The target was GTP cyclohydrolase from Falsibacillus.

Target sequence: MLIVDLDFKHPNQEMEQIHEQHLKFLKKYYENKTFMTSGPKLSANGGIIVAGNISRARLEEILKEDPYYQNGFMEFRIIEFSSTLVSSDIGVFFQEEIV

Starting nanobody, numbered sequentially like the target: QVQLVESGGGLVQAGGSLRLSCAASGALSKFDIMTWFRQAPGKEREFVAAVTRLLDSTTYLPSVKGRFTISRDNAKNTVYLQMSSLKPEDTAVYYCGGIKFPWSNPLKDVDYWGQGTQVTVSS

All structures and binding effects described here are computed estimates that only experiments could confirm.

With R53M and F101M, the first round's binder was predicted to grip the target worse, so the starting design remained the template. In CDR2, Arg53 had formed a salt bridge with the target's Glu20, which neutral methionine could not replace. In CDR3, Phe101 had rested against the target's Phe8, Pro11, Met15 and Tyr68, whereas Met101 lay against Glu16. New contacts elsewhere apparently did not make up for losing an ion pair and a largely hydrophobic fit.

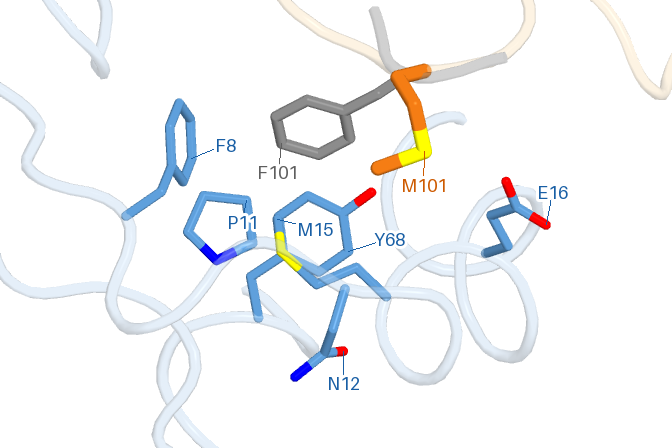
F101M is shown near the target's Phe8, Met15, Glu16 and Tyr68, with the old side chain gray, the new one orange and target residues blue. Only one of the repeated predictions is pictured each time, with dashes for its possible hydrogen bonds; a bond that most other predictions lack is treated as absent in the text.

For L55P and F101E, the predicted binding verdict was strongly unfavorable, and the binder could not be placed reliably. Leu55 in CDR2 had leaned on the target's Tyr30. Proline may have distorted that loop, while glutamate would have brought a charge to the mostly nonpolar surface that Phe101 had covered.

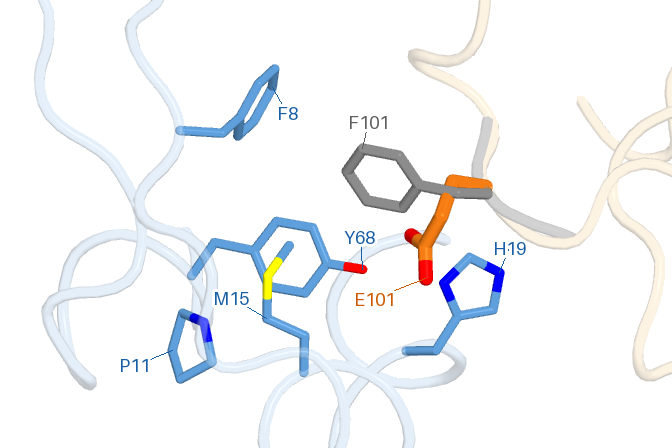
F101E is shown with the target's Phe8, Pro11, Met15 and Tyr68.

Introducing R53K and S104W decreased the binder's predicted affinity. Lys53 kept the salt bridge to the target's Glu20. In CDR3, Ser104 had only grazed the target's Pro40, and the much larger tryptophan reached Pro11. Meanwhile the binder's Phe101 left the target's Phe8 and met His19, suggesting that the added bulk rearranged an existing fit.

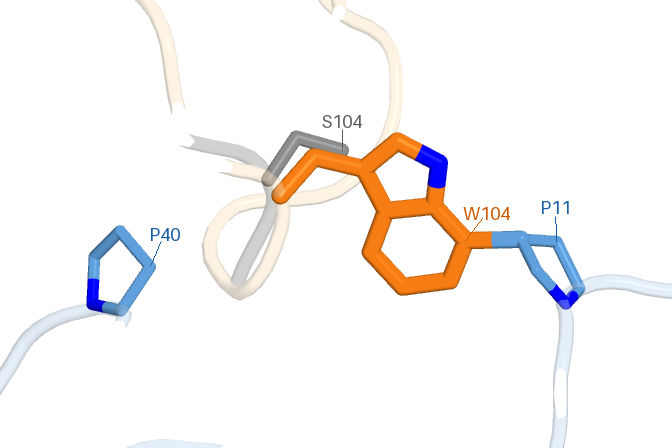
S104W is shown with the target's Pro11 and Pro40.

After R53N and S104F, the binder showed parity with the template in predicted affinity and did not replace it. The salt bridge to the target's Glu20 disappeared and the pose shifted. Phe104 settled against the target's Phe8, Pro11 and Met15, while the binder's Phe101 gave up Phe8 and Tyr68 and gained His19. One ring had largely taken over the other's site, and gains and losses seemed to cancel.

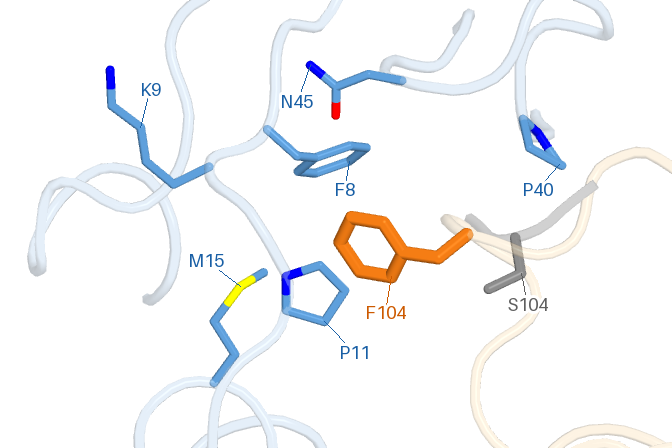
S104F is shown with the target's Phe8, Pro11, Met15 and Pro40.

In silico, the affinity of the L55N and W103H variant declined steeply, and no dependable binding arrangement emerged. Trp103 in CDR3 had filled a pocket lined by the target's strand residues Leu6, Phe8, Ser38, Gly39, Gly47 and Ile49 and by helical Leu26, while hydrogen bonding to His22. Smaller, more polar histidine probably could not fill that space. Asparagine also offered the target's Tyr30 less nonpolar surface than Leu55 had.

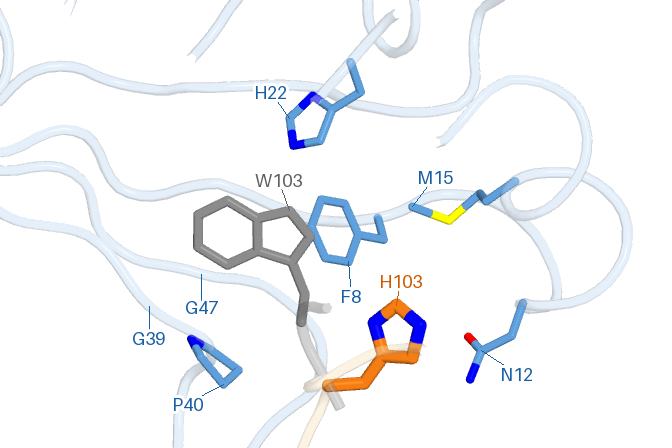
W103H is shown with the target's Phe8, His22, Gly39 and Gly47.

In the R53M and W103R mutant, predicted binding was greatly diminished, again without a trustworthy pose. Arginine at 103 is long and can donate hydrogen bonds, but it would have put a charge in the largely nonpolar pocket in place of a broad ring. Methionine at 53 also removed the charge that had paired with the target's Glu20.

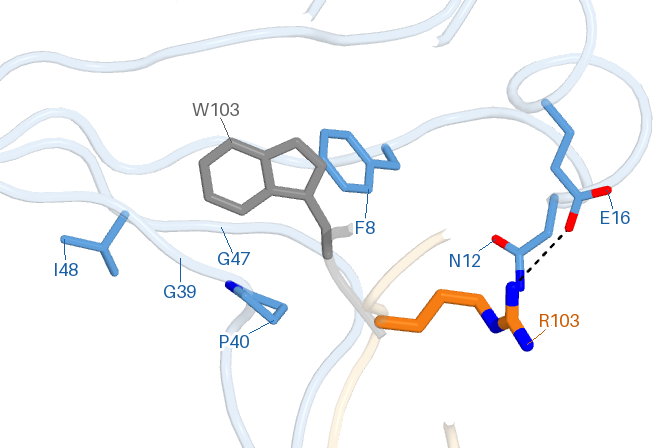
W103R is shown with the target's Phe8, Gly39, Pro40 and Gly47.

With F101S and L107A, both in CDR3, the binder was predicted to grip the target better, and it became the template. Ser101 gave up the phenyl ring's contacts and merely brushed the target's His19, while neither leucine nor alanine at 107 engaged the target consistently. The binder's Leu54 gained the target's Leu23, and its Pro102 lost His19. These contacts did not readily explain the improvement, but they showed that a ring at 101 was dispensable in this setting.

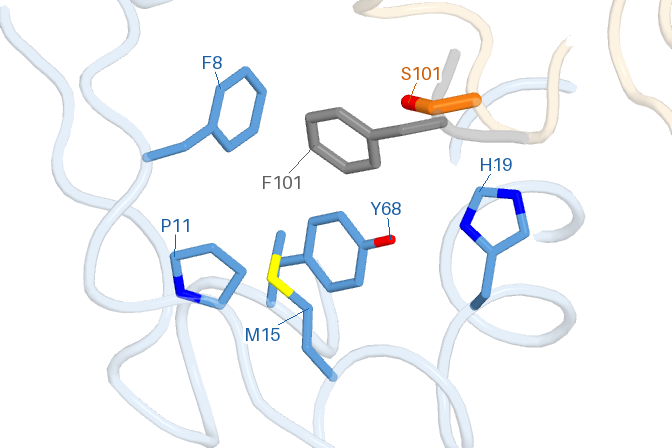
F101S is shown with the target's Phe8, Met15, His19 and Tyr68.

Looking at W103H and S104Y, the computed verdict was strongly unfavorable, and the binder's position was left uncertain. Histidine again replaced the tryptophan that had filled the pocket and bonded to the target's His22. Tyrosine at 104, where serine had just skimmed the target's Pro40, did not rescue it, suggesting that a neighboring ring was no substitute for a filled pocket.

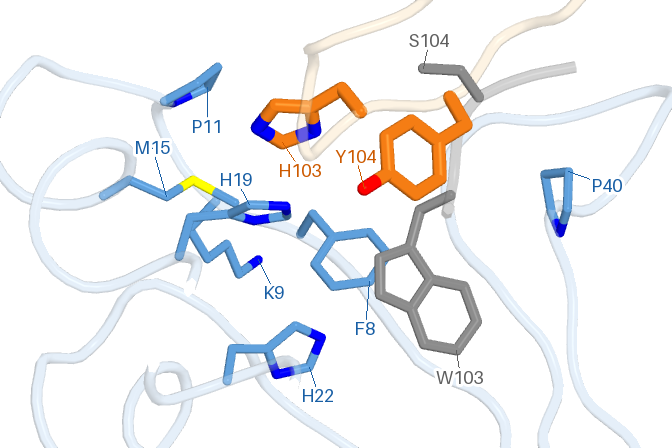
W103H and S104Y are shown near the target's Phe8, Met15, His22 and Pro40, with the variant laid onto the earlier design's pose.

Introducing R53P and N105I sharply decreased predicted affinity. Proline abolished the salt bridge to the target's Glu20 and may have strained CDR2, where Leu54 lost the target's Leu26. In CDR3, Asn105 had lightly touched the target's Pro40 and Leu42, but isoleucine found no lasting partner despite being more hydrophobic. A new hydrogen bond from the backbone of the binder's Lys100 to the target's His19 was evidently insufficient compensation.

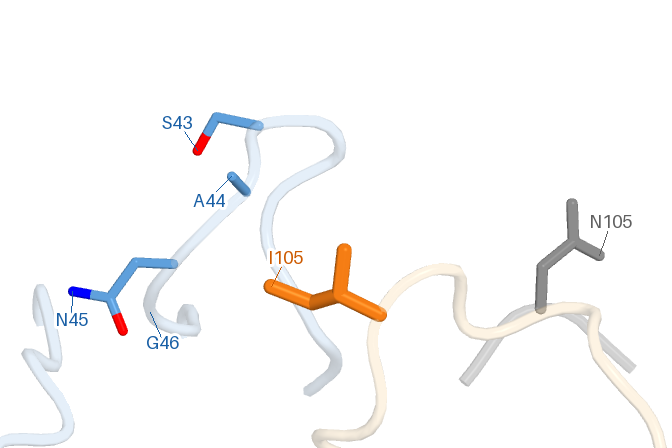
N105I is shown near the target's Ser43, Ala44, Asn45 and Gly46, with the old binder laid onto the new pose.

After D32Q and R53K, the binder showed a predicted loss in affinity relative to the template. Asp32 in CDR1 had sat against the target's His19 and hydrogen bonded to it. The longer, neutral glutamine met Leu23 instead, and His19 bonded to the backbone of the binder's Lys100. This time Lys53 did not hold the target's Glu20, so conserving the charge had not guaranteed the salt bridge.

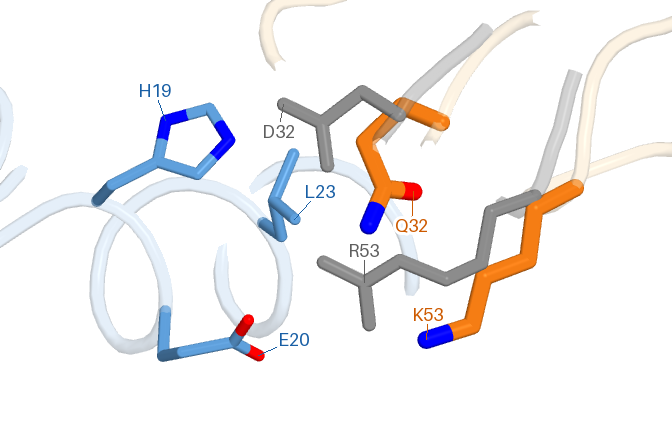
D32Q and R53K are shown with the target's His19, Glu20 and Leu23.

In silico, the S101P and P102K variant fell far below the template in affinity. Pro101 pressed against the target's His19, but Lys102 lost the nonpolar contact that Pro102 had made with Leu23. The pose shifted, and the binder's Trp103 gave up the target's Leu6, Leu26 and the hydrogen bond to His22, picking up Met15 and His19. The two preceding residues therefore seemed to help aim the tryptophan into its pocket.

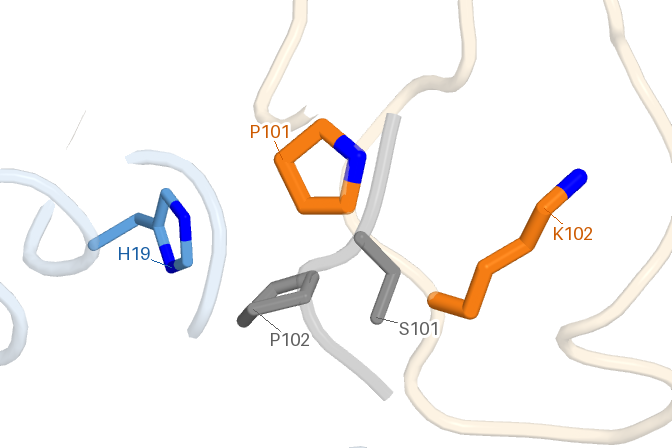
S101P and P102K are shown near the target's His19, with the old binder laid onto the new pose.

In the L54I and S101V mutant, computed binding was much diminished, and no credible complex was obtained. Leu54 in CDR2 had nestled against Leu23, Leu26 and Lys27 on a target helix, while Ser101 had only brushed His19. Isoleucine and valine both branch close to the backbone, which may have disturbed the fit of either loop even though little polarity or bulk had been altered at 54.

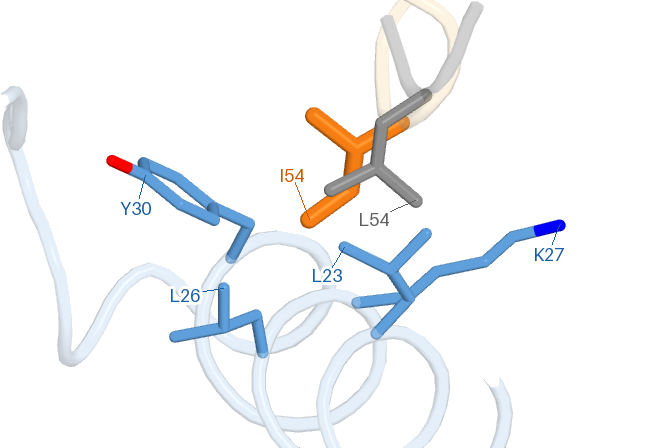
L54I is shown with the target's Leu23, Leu26, Lys27 and Tyr30.

With R53N and P102S, the binder was expected to grip the target worse. Asn53 could not keep the salt bridge to the target's Glu20, and small, polar Ser102 left Leu23 and only skimmed Pro40. When R53N had appeared in an even result earlier, it had come with a new hydrophobic contact surface at 104; nothing comparable offset the losses here.

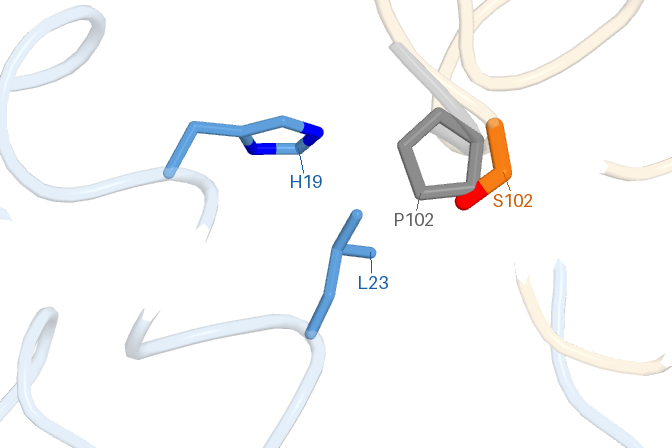
P102S is shown with the target's His19 and Leu23.

For T52D in CDR2 and I99L in CDR3, the predicted verdict was favorable, and both changes passed into the template. Neither position made lasting contact with the target before or after, and the binder's Leu54 actually lost the target's Leu26. The contacts did not explain the gain, though an indirect effect on loop shape was possible.

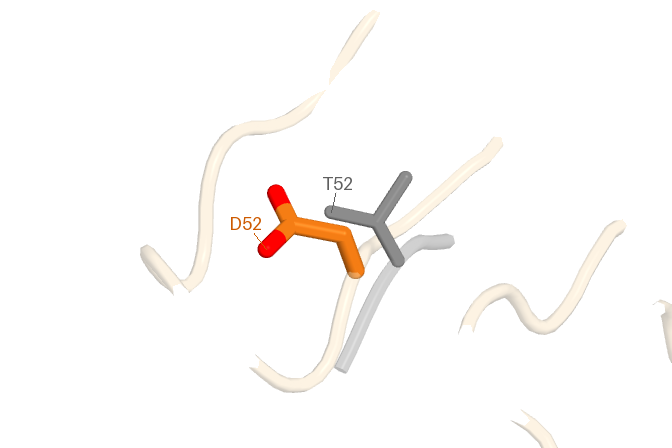
T52D is shown with no target residue close enough to be drawn.

Introducing D32S and R53L greatly decreased modelled affinity. Ser32 lost the aspartate's hydrogen bond to the target's His19 and only just reached Leu23, while leucine at 53 had no charge to offer Glu20. The binder's Leu54 also slipped off the target's Lys27. Removing both polar links to neighboring helix residues probably loosened this side of the interface.

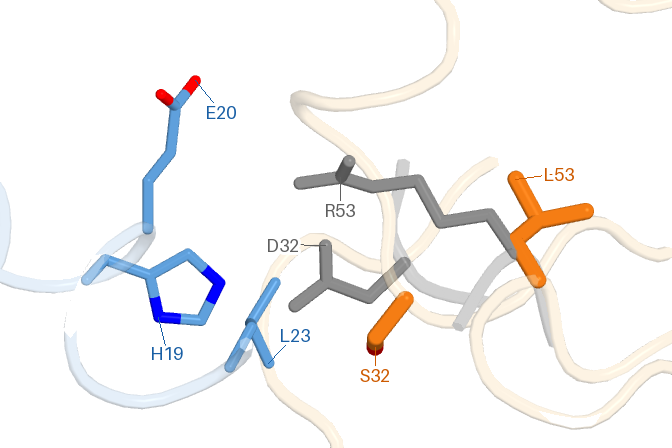
D32S and R53L are shown with the target's His19, Glu20 and Leu23.

After S101W and P102I, the binder showed a predicted gain in affinity and became the new template. Where serine had scarcely met the target's His19, Trp101 lay against Phe8 and Met15 and hydrogen bonded to Tyr68. Tryptophan's broad ring and polar NH plausibly suited this nonpolar patch edged by a hydroxyl group. Ile102 preserved the hydrophobic contact with the target's Leu23, and the binder's Leu54 regained Leu26, so the credit could not be assigned to either change alone.

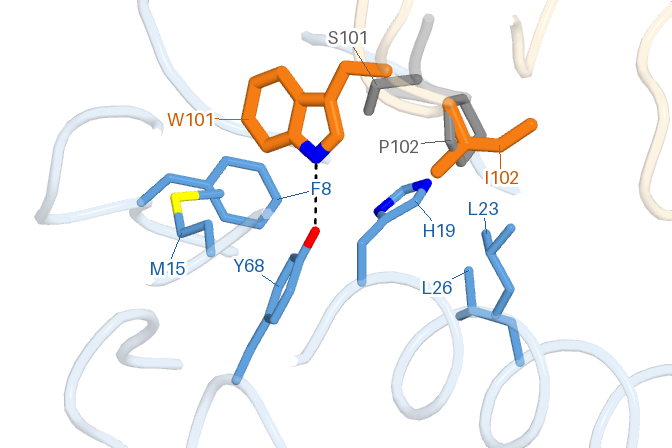
S101W and P102I are shown with the target's Phe8, Met15, Leu23 and Tyr68.

In silico, the R53K and W101L variant declined in affinity relative to the template. Lys53 maintained the salt bridge to the target's Glu20, but Leu101 lost Phe8, Met15 and the hydrogen bond to Tyr68, keeping only a glancing touch on His19. The lost contacts pointed to position 101, where leucine lacked tryptophan's reach and donor group, although lysine may have contributed.

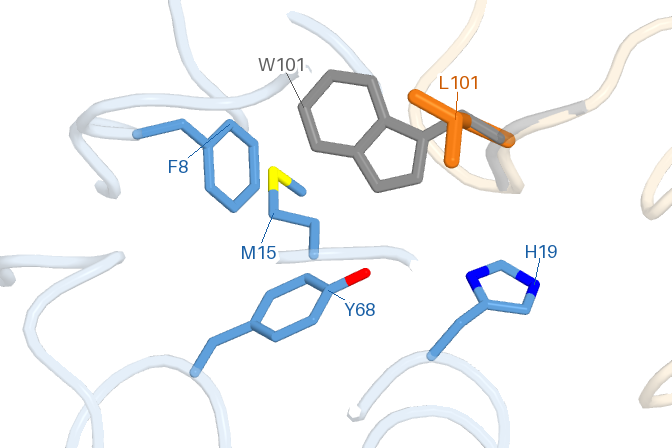
W101L is shown with the target's Phe8, Met15, His19 and Tyr68.

In the L54F and S104K mutant, predicted binding was severely diminished. Phe54 kept the target's Leu23 but lost Leu26 and Lys27, suggesting that the rigid ring fitted the helix surface less well than leucine. Lys104, like serine before it, only grazed the target's Pro40, adding a charge without gaining a partner.

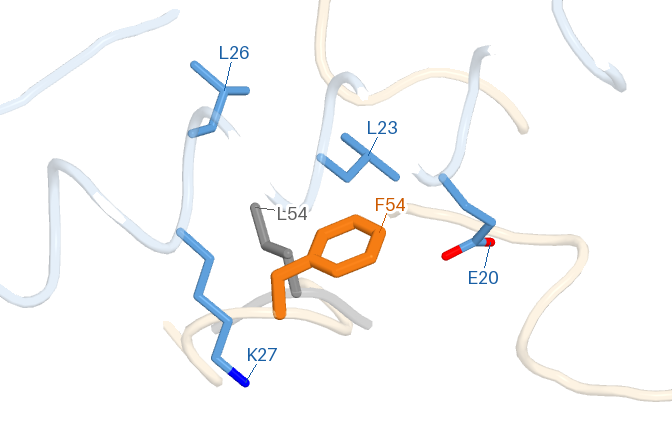
L54F is shown with the target's Leu23, Leu26 and Lys27.

With R53Y and W103K, the binder was predicted to grip the target far worse, and its placement became unreliable. Tyrosine could not form Arg53's salt bridge with the target's Glu20. Lysine at 103, like arginine earlier, would have offered a slender, charged side chain to a pocket that had held a broad aromatic one.

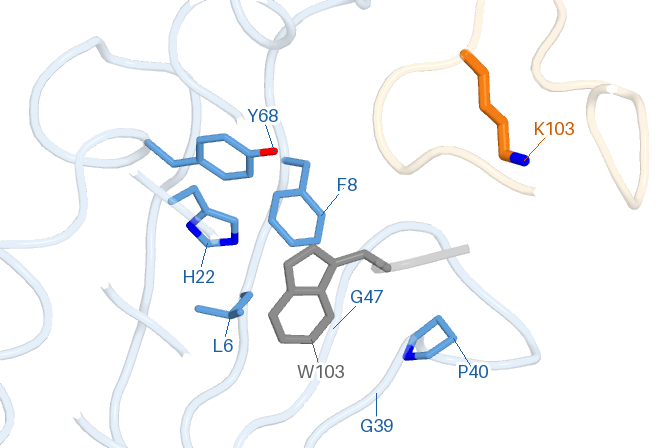
W103K is shown near the target's Leu6, Phe8, His22 and Gly39, with the variant laid onto the earlier design's pose.

The best design overall was the template established by S101W and P102I. It differed from the start by T52D, I99L, F101W, P102I and L107A, had a confidently modelled interface, and was predicted to bind far better than the starting nanobody.

Final sequence: QVQLVESGGGLVQAGGSLRLSCAASGALSKFDIMTWFRQAPGKEREFVAAVDRLLDSTTYLPSVKGRFTISRDNAKNTVYLQMSSLKPEDTAVYYCGGLKWIWSNPAKDVDYWGQGTQVTVSS

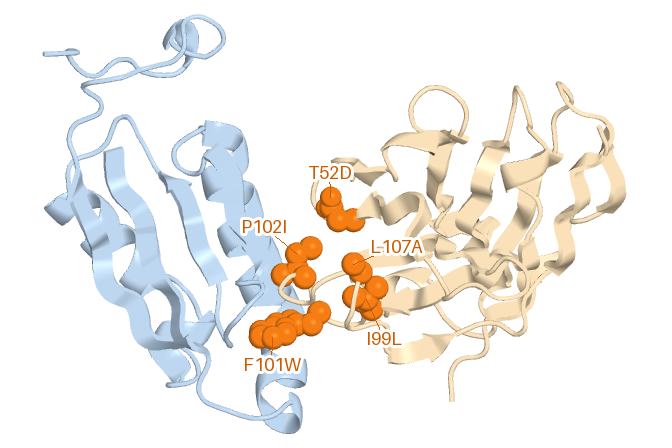
The whole final complex is shown with the target pale blue, the binder pale orange and the side chains that differ from the start as orange spheres.

Because the changes came in pairs, the preferences at single positions remained inferences. Above all, the predictions favored tryptophan at binder position 103, filling the pocket around the target's Leu6, Phe8, Leu26 and Ile49 and hydrogen bonding to His22. Every variant with histidine, arginine or lysine there lost a reliable pose. At 101, the best design used tryptophan to reach the target's Phe8, Met15 and Tyr68, although serine also appeared in an improved design, so size alone was no guide. At 102, nonpolar proline or isoleucine against the target's Leu23 was favored over serine or lysine.

Along the target's helix, the predictions favored leucine at binder position 54 against Leu23, Leu26 and Lys27, and leucine at 55 against Tyr30. They also favored keeping the binder's Asp32 for the target's His19 and its Arg53 for Glu20; no variant that replaced either improved on its template. The binder's Lys100 paired with the target's Glu16 in both the starting and final designs but was never varied. The changes to avoid, by these predictions, were charge in the tryptophan pocket, proline at 53 or 55, and reshaping Leu54, while extra bulk at 104 brought no net gain.